Binder edits against the Roseitalea porphyridii nucleoside-diphosphate kinase

The starting design was a 73-residue minibinder, with four strands and a helix, modelled against the nucleoside-diphosphate kinase of Roseitalea porphyridii.

Target sequence: MTTYLAGCPMTATDMRICEALRDQLSGTGSALLPLLEDKIDSAVLVADDRIDPRVVTLNSRVLFGVDDEPPQTRILVRSAFRHGLIGLTLPITAPRGLALLGLRRGQRYAFGEHGTTRTIFVEDVPFQPQARRFMRDVEPARDEPAPIVDLEAARNARRTGDRSRTGTTCRSS

Starting design: SKRLILQVIYGDFNVNVERFKDEEGDDALLFSIVDKKTGKSYEIELLLLPGMANEQGQVDMAEFIVDAIKAQQ

The two are predicted to dock like this:
Amino acid sequence: MTTYLAGCPMTATDMRICEALRDQLSGTGSALLPLLEDKIDSAVLVADDRIDPRVVTLNSRVLFGVDDEPPQTRILVRSAFRHGLIGLTLPITAPRGLALLGLRRGQRYAFGEHGTTRTIFVEDVPFQPQARRFMRDVEPARDEPAPIVDLEAARNARRTGDRSRTGTTCRSS
Amino acid sequence: SKRLILQVIYGDFNVNVERFKDEEGDDALLFSIVDKKTGKSYEIELLLLPGMANEQGQVDMAEFIVDAIKAQQ
Repeated sequence: MTTYLAGCPMTATDMRICEALRDQLSGTGSALLPLLEDKIDSAVLVADDRIDPRVVTLNSRVLFGVDDEPPQTRILVRSAFRHGLIGLTLPITAPRGLALLGLRRGQRYAFGEHGTTRTIFVEDVPFQPQARRFMRDVEPARDEPAPIVDLEAARNARRTGDRSRTGTTCRSS
Repeated sequence: SKRLILQVIYGDFNVNVERFKDEEGDDALLFSIVDKKTGKSYEIELLLLPGMANEQGQVDMAEFIVDAIKAQQ
């Protein structure tokens, strides 16, 4: 049984962005509007501190497949007009990007793309930062000098130098 | 307008993270990545949403971006 119940979990922030996009596209005849209205109409607002980390939000890294195509991994973004890596980001202004928003790991969703009905499947959400805000303390911006973090040096220091005290193993890298 | 808030060094990659207001007035982060070995550079703009407002979230995203670049090469 692959049917999921109605309801598209969305944070208030993602919902605001969807509503702004709908307002921008109203009256333009955009093919994205039916999908966007389906997402908004089915949305279930979830408090930022309660969003399930398996739900696709803006800024999520998502592993997904469309129909029989090979799986892809993308970072879901609002806009793609900055240049960058082809195939790294996926904007919600593209049908696939909008279709992914609010889906959870294991969910399938039928959507329209260029006149064809497609099915998208969320295989995994390996990074969903909106859920992590309340799992890590938020640090405000620091003084003028930006910190420098060297990931390899930090990993090597953890492996070889251990100033560990009780309960120090909760760091992420 | 853009303010550097974090630098991440990951092997041959240098990542600068800058905070700015985008054209719609929203807080955003620009990740600027340079592969020091090839000289190639990349930019990714993300909204400053929950989970990205702290150093650890920014470091984690920079790591994911560099890993994705490396996987495409």

The binder's first strand paired with the target, Q7 and I9 making backbone hydrogen bonds along target P147, V149 and L151. Its fourth strand ran past target L85, L88 and N59, and its helix lay against target R61, I75, F127 and L151. Binder D22, E24 and D26 formed salt bridges with target R78. All structures and binding outcomes described here were estimated by computation, and none has been measured.

1. The edit E55→W replaced a helix glutamate that only grazed target P147 and V149. It was predicted to be neutral, and the starting sequence remained the working design. The tryptophan rested on target P147, but this contact was probably too peripheral to matter.

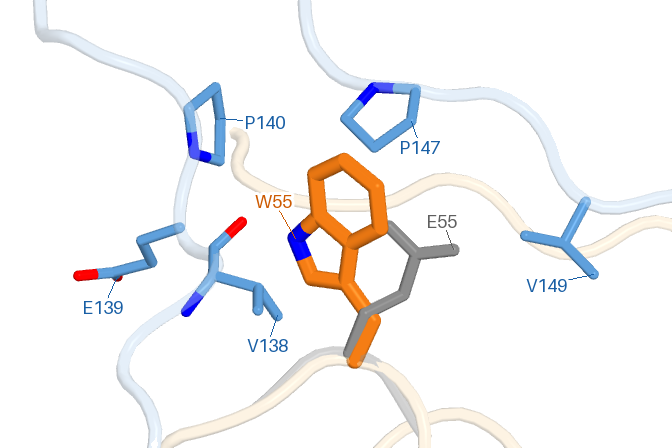
E55→W, with the old side chain in gray, the new one in orange and target residues, including P140, P147 and V149, in blue. Throughout, dashed lines are the polar contacts of just the one model drawn; some don't hold up in repeat predictions, and the text doesn't count them.

2. In G51→S/F64→N, the loop glycine had been just within reach of target P129, and the helix phenylalanine had lain against target R61. The pair came out ahead in the prediction and was carried forward. S51 settled on target P129, while N64 touched target R61 and F127. Nearby contacts shifted too, with binder L46 gaining target V77 and binder M61 losing target I75. A small amide may suit the neighboring arginine better than a phenyl ring does, though this step alone could not separate the edits.

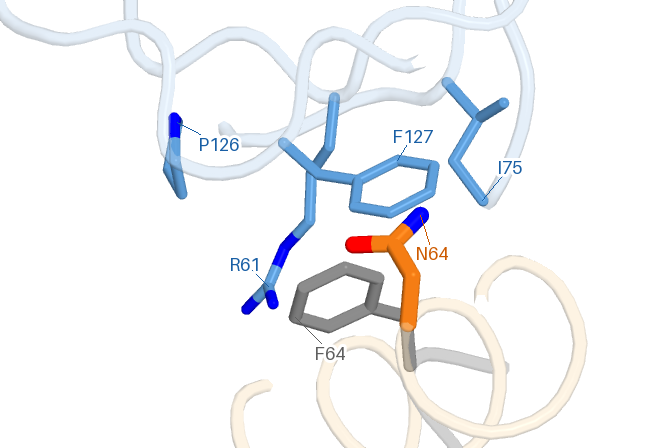
F64→N beside target R61, I75, P126 and F127.

3. L46→D put an acid in the fourth strand, where leucine had packed against target V77. The predicted effect was strongly negative, so L46 stayed. The aspartate still touched V77, but binder D26 lost its salt bridge to target R78. Holding a charge against a hydrophobic surface, away from water, was the likely cost.

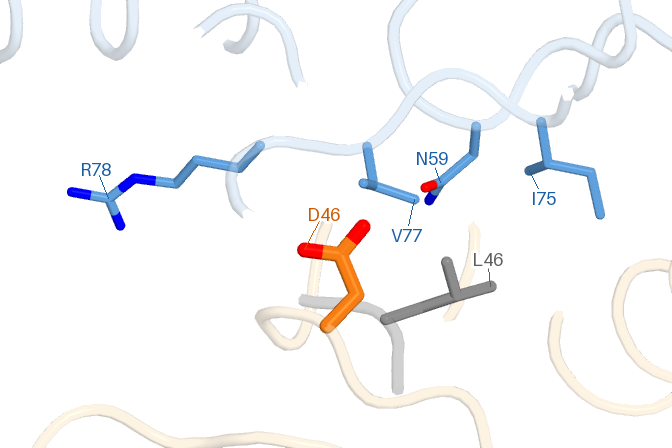
L46→D among target N59, I75, V77 and R78.

4. I44→V/N54→K changed a fourth-strand isoleucine that sat on target L88 and T89, and a loop asparagine that touched target M135. The variant came out behind in the prediction and was dropped. V44 only brushed target L85, L88 and T89, and K54 scarcely reached target V138. Both positions gave up packing, so either could have been responsible.

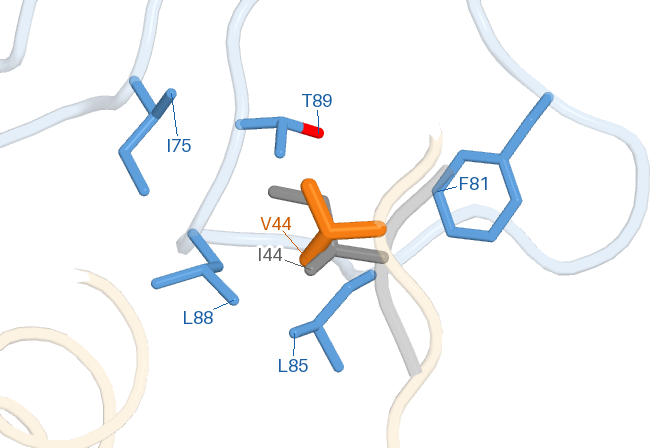
I44→V with target I75, F81, L85, L88 and T89.

5. N64→F restored the original helix residue in place of the asparagine lying against target R61 and F127. This was predicted to be strongly deleterious, and the working design kept N64. The ring touched both residues as well as target I75, but binder A68 lost target R61 and binder L47 lost target R78. Because S51 was present in both designs, the comparison isolated position 64 and pointed to asparagine as the useful part of step 2. The bulkier ring may have kept its neighbors from seating well.

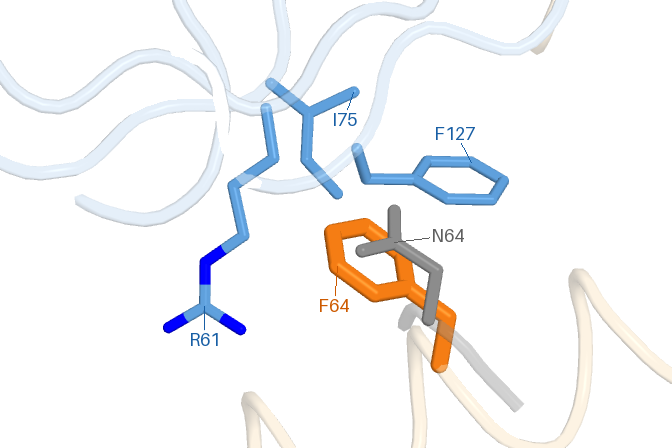
N64→F next to target R61, I75 and F127.

6. With I44→W, the fourth-strand residue over target L88 and T89 became much larger. The design fell far behind in the prediction and was set aside. Tryptophan kept both contacts and also reached target I75 and F81, so the contacts alone did not explain the result. The site was perhaps too tight to take an indole without strain.

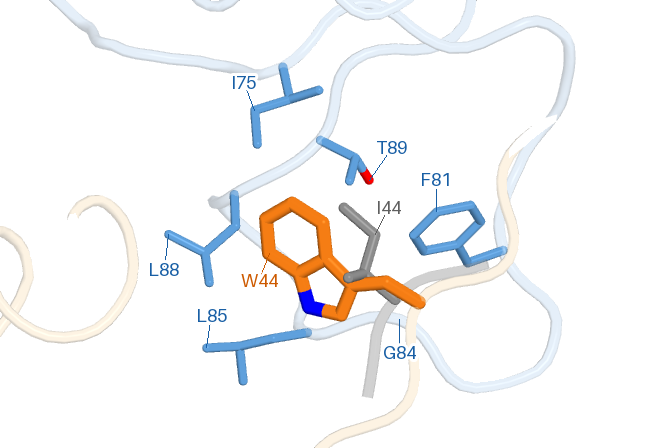
I44→W shown with target I75, F81, L85, L88 and T89.

7. A68→L lengthened a helix side chain that had touched target R61. The edit was predicted to be beneficial and joined the working design. Leucine reached target T73, I75 and L88, although binder L46 slipped off target V77 in this model. The longer side chain probably covered a largely hydrophobic patch that alanine had left unfilled.

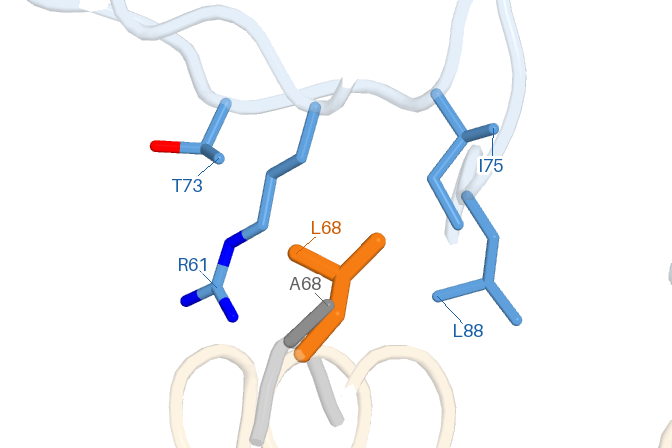
A68→L facing target R61, T73, I75 and L88.

8. E45→L removed a charge from the fourth strand, where glutamate had rested against target F81. The predicted effect was positive, and L45 was kept. Leucine lay on the same ring, and binder F20 now joined it there, while binder L47 lost contact with target R78. An aromatic surface was presumably better matched by a hydrocarbon side chain than by a carboxylate.

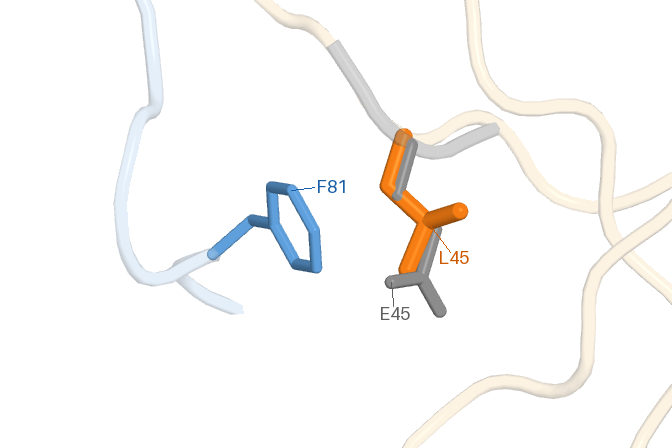
E45→L beside target F81.

9. F20→I exchanged the second-strand phenylalanine that touched target F81. The prediction was essentially unchanged, and F20 stayed. Isoleucine made no lasting contact with the target, which suggested that the contact between the two rings contributed little.

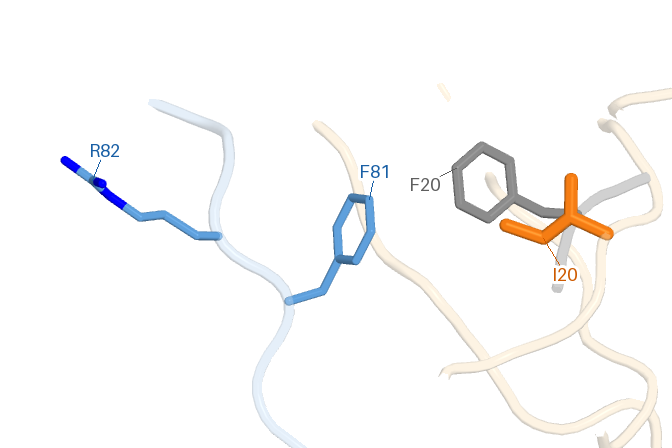
F20→I near target F81 and R82.

10. F20→Y/E43→P altered two neighbors of target F81, of which the fourth-strand glutamate also touched target H83. Together they were predicted to be neutral, and neither was adopted. Y20 and P43 both met F81, the H83 contact disappeared, and binder I65 gained target I75. Proline often disrupts a strand, but it appeared to be tolerated in this pairing.

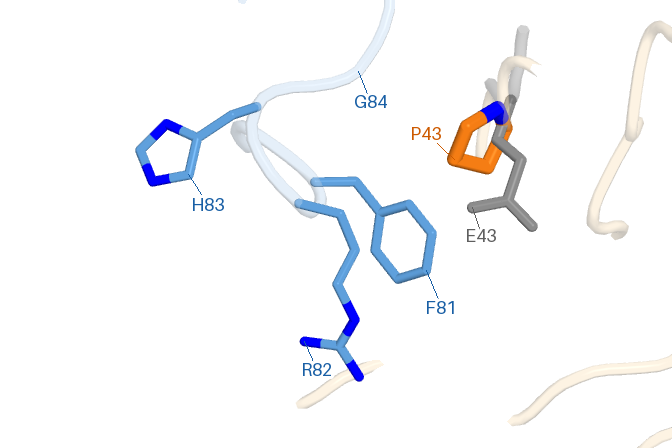
E43→P with target F81, R82, H83 and G84.

11. In V8→L/N54→V, the first-strand valine had packed against target L151, and the loop asparagine had only skimmed target F134 and M135. The variant came out level in the prediction, leaving the working design as it was. L8 shifted to target V149 and V54 lay on F134, while the loop carrying binder L49 and S51 traded some contacts for others. The gains and losses may simply have balanced.

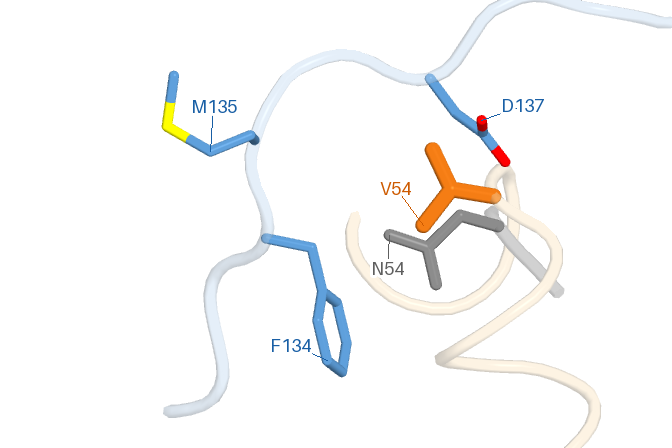
N54→V near target F134, M135 and D137.

12. L68→W enlarged the helix residue seated among target R61, T73, I75 and L88. It was predicted to be deleterious, and leucine was retained. Tryptophan added target R74 and G87 but no longer touched I75. Read alongside step 7, this suggested a preferred size, with alanine too short to reach I75 and tryptophan too broad to settle on it.

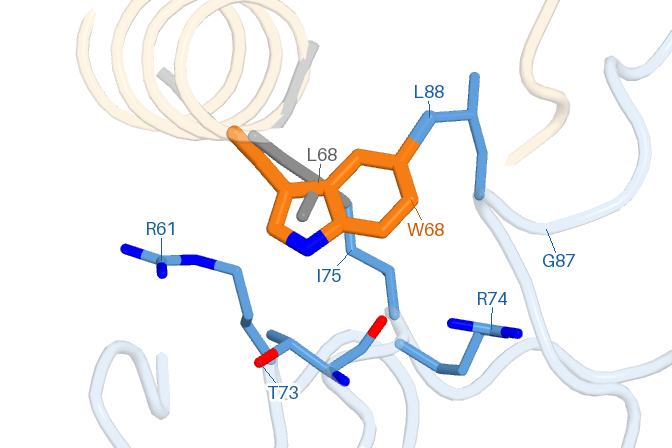
L68→W among target R61, T73, R74, I75, G87 and L88.

13. E43→K reversed the charge of the fourth-strand residue lying along target F81 and H83. There was no appreciable predicted effect, and the edit was not kept. Lysine touched the same two residues, so the sign of the charge seemed unimportant here.

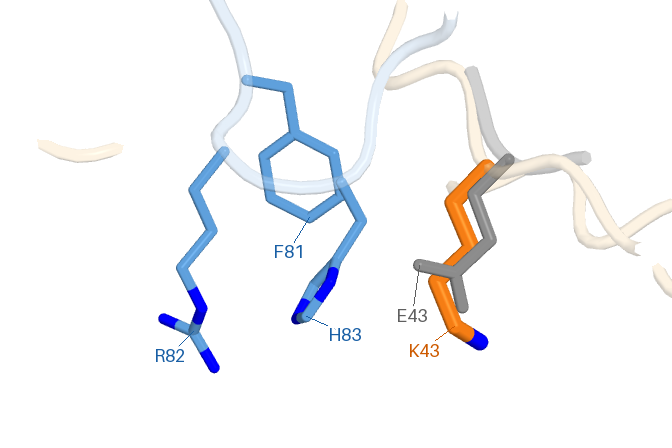
E43→K alongside target F81, R82 and H83.

14. E24→L/E43→I replaced two glutamates, one in a loop against target R78 and the other on target F81 and H83. The predicted effect was negative, and both glutamates remained. L24 hardly reached R78, I43 kept only F81, and binder F20 lost F81, although binder R19 gained a salt bridge to target E139. Since position 43 had tolerated other residues, removing the acid beside R78 was the more plausible cause, but that edit was never tested alone.

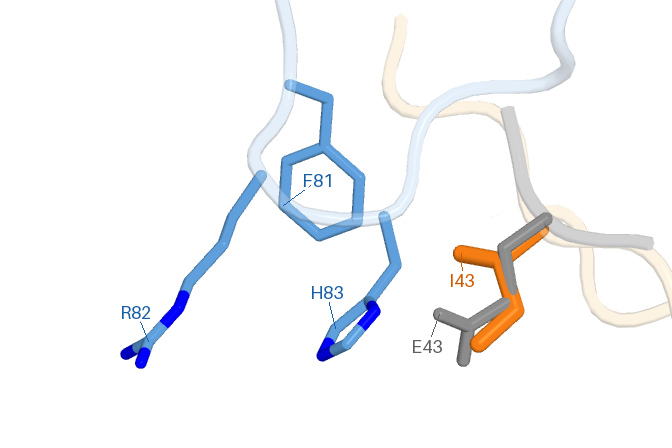
E43→I alongside target F81, R82 and H83.

15. R3→K/R19→N changed arginines near the N terminus and in the second strand, neither of which had a persistent partner on the target. The pair was predicted to be neutral and was not carried forward. The new residues also stayed clear of the target, which probably explained the result. Binder E43 exchanged its contact with target H83 for a salt bridge to target R82, with no evident benefit.

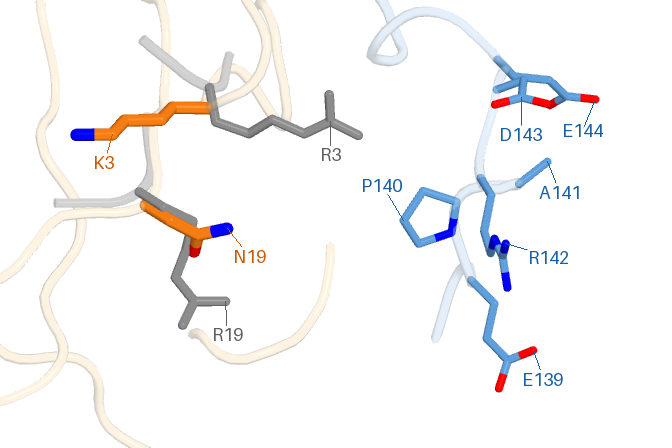
R3→K/R19→N with the target segment from E139 to E144.

16. Y42→V shortened a fourth-strand residue that had leaned on target L85. In the prediction it finished even with the working design, which was retained. Valine touched target L85 and L88, so a small hydrophobic side chain apparently served as well as the ring.

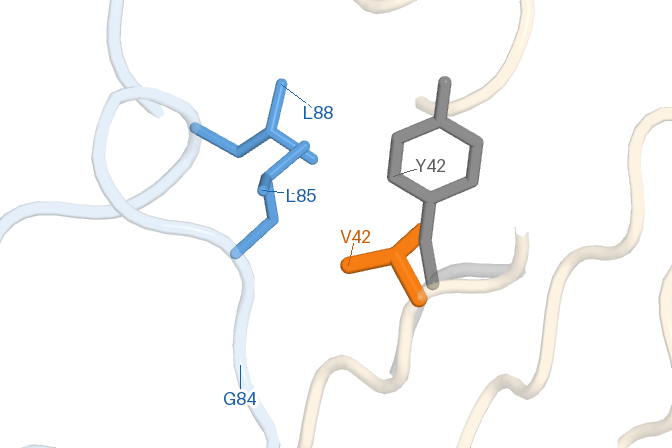
Y42→V next to target G84, L85 and L88.

17. Y42→F removed only the hydroxyl from the same tyrosine on target L85. The predicted effect was negligible, and Y42 stayed. Phenylalanine rested on target L88 instead, and binder E43 again moved from target H83 to R82. As in step 16, the hydroxyl appeared dispensable.

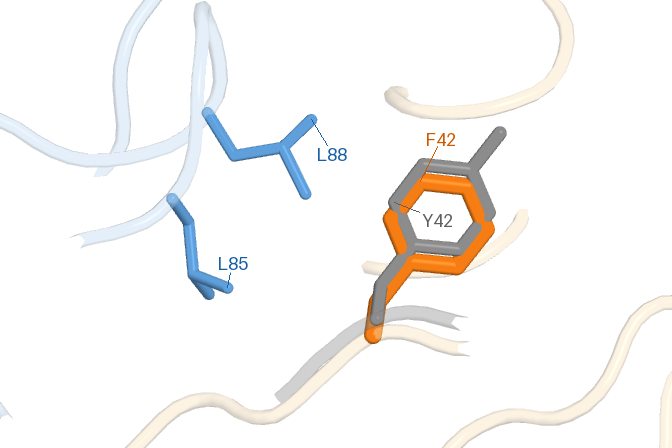
Y42→F next to target L85 and L88.

The best design overall was the one reached in step 8, carrying E45→L/G51→S/F64→N/A68→L. It came out far ahead of the starting design in the prediction, and its interface was modelled with confidence.

Final design: SKRLILQVIYGDFNVNVERFKDEEGDDALLFSIVDKKTGKSYEILLLLLPSMANEQGQVDMAENIVDLIKAQQ

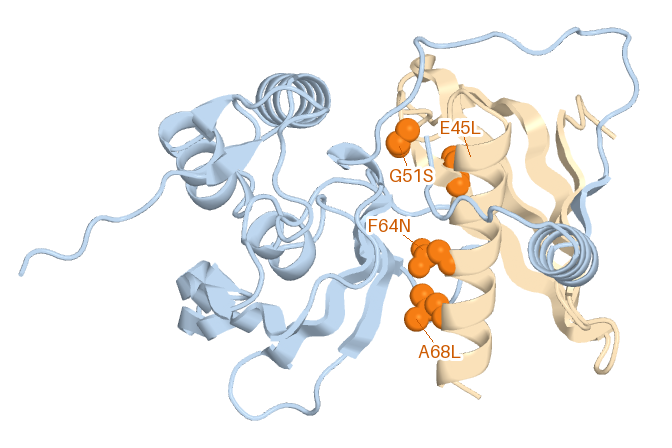
The final complex, with the target in pale blue, the binder in pale orange and the side chains that differ from the start as orange spheres.

Against this target, the predictions favor medium-sized hydrophobic side chains along the binder's fourth strand and late in its helix. These are I44 over target L85 and T89, L45 on target F81, L46 on target V77, and L68 among target T73, I75 and L88. At binder position 64 they favor a small polar residue, and in the final model asparagine there hydrogen-bonded to target R61.

The favored design also keeps several starting features that were never tested directly. Binder Q7 and I9 pair with the target backbone from P147 to L151, and the backbone of binder L47 bonds to target N59. Binder acids meet target arginines, with D22 at R78, D26 at R16 and R78, D60 at R132 and E63 at R155.

The predictions disfavor aspartate at binder position 46, phenylalanine at 64 and tryptophan at 44 or 68, even where a larger ring touches more of the target. Shortening I44 and removing the acid at 24 may also be costly, though each was seen only in a pair. The edits tried at positions 3, 8, 19, 20, 42 and 55, like lysine at 43, left predicted binding about the same.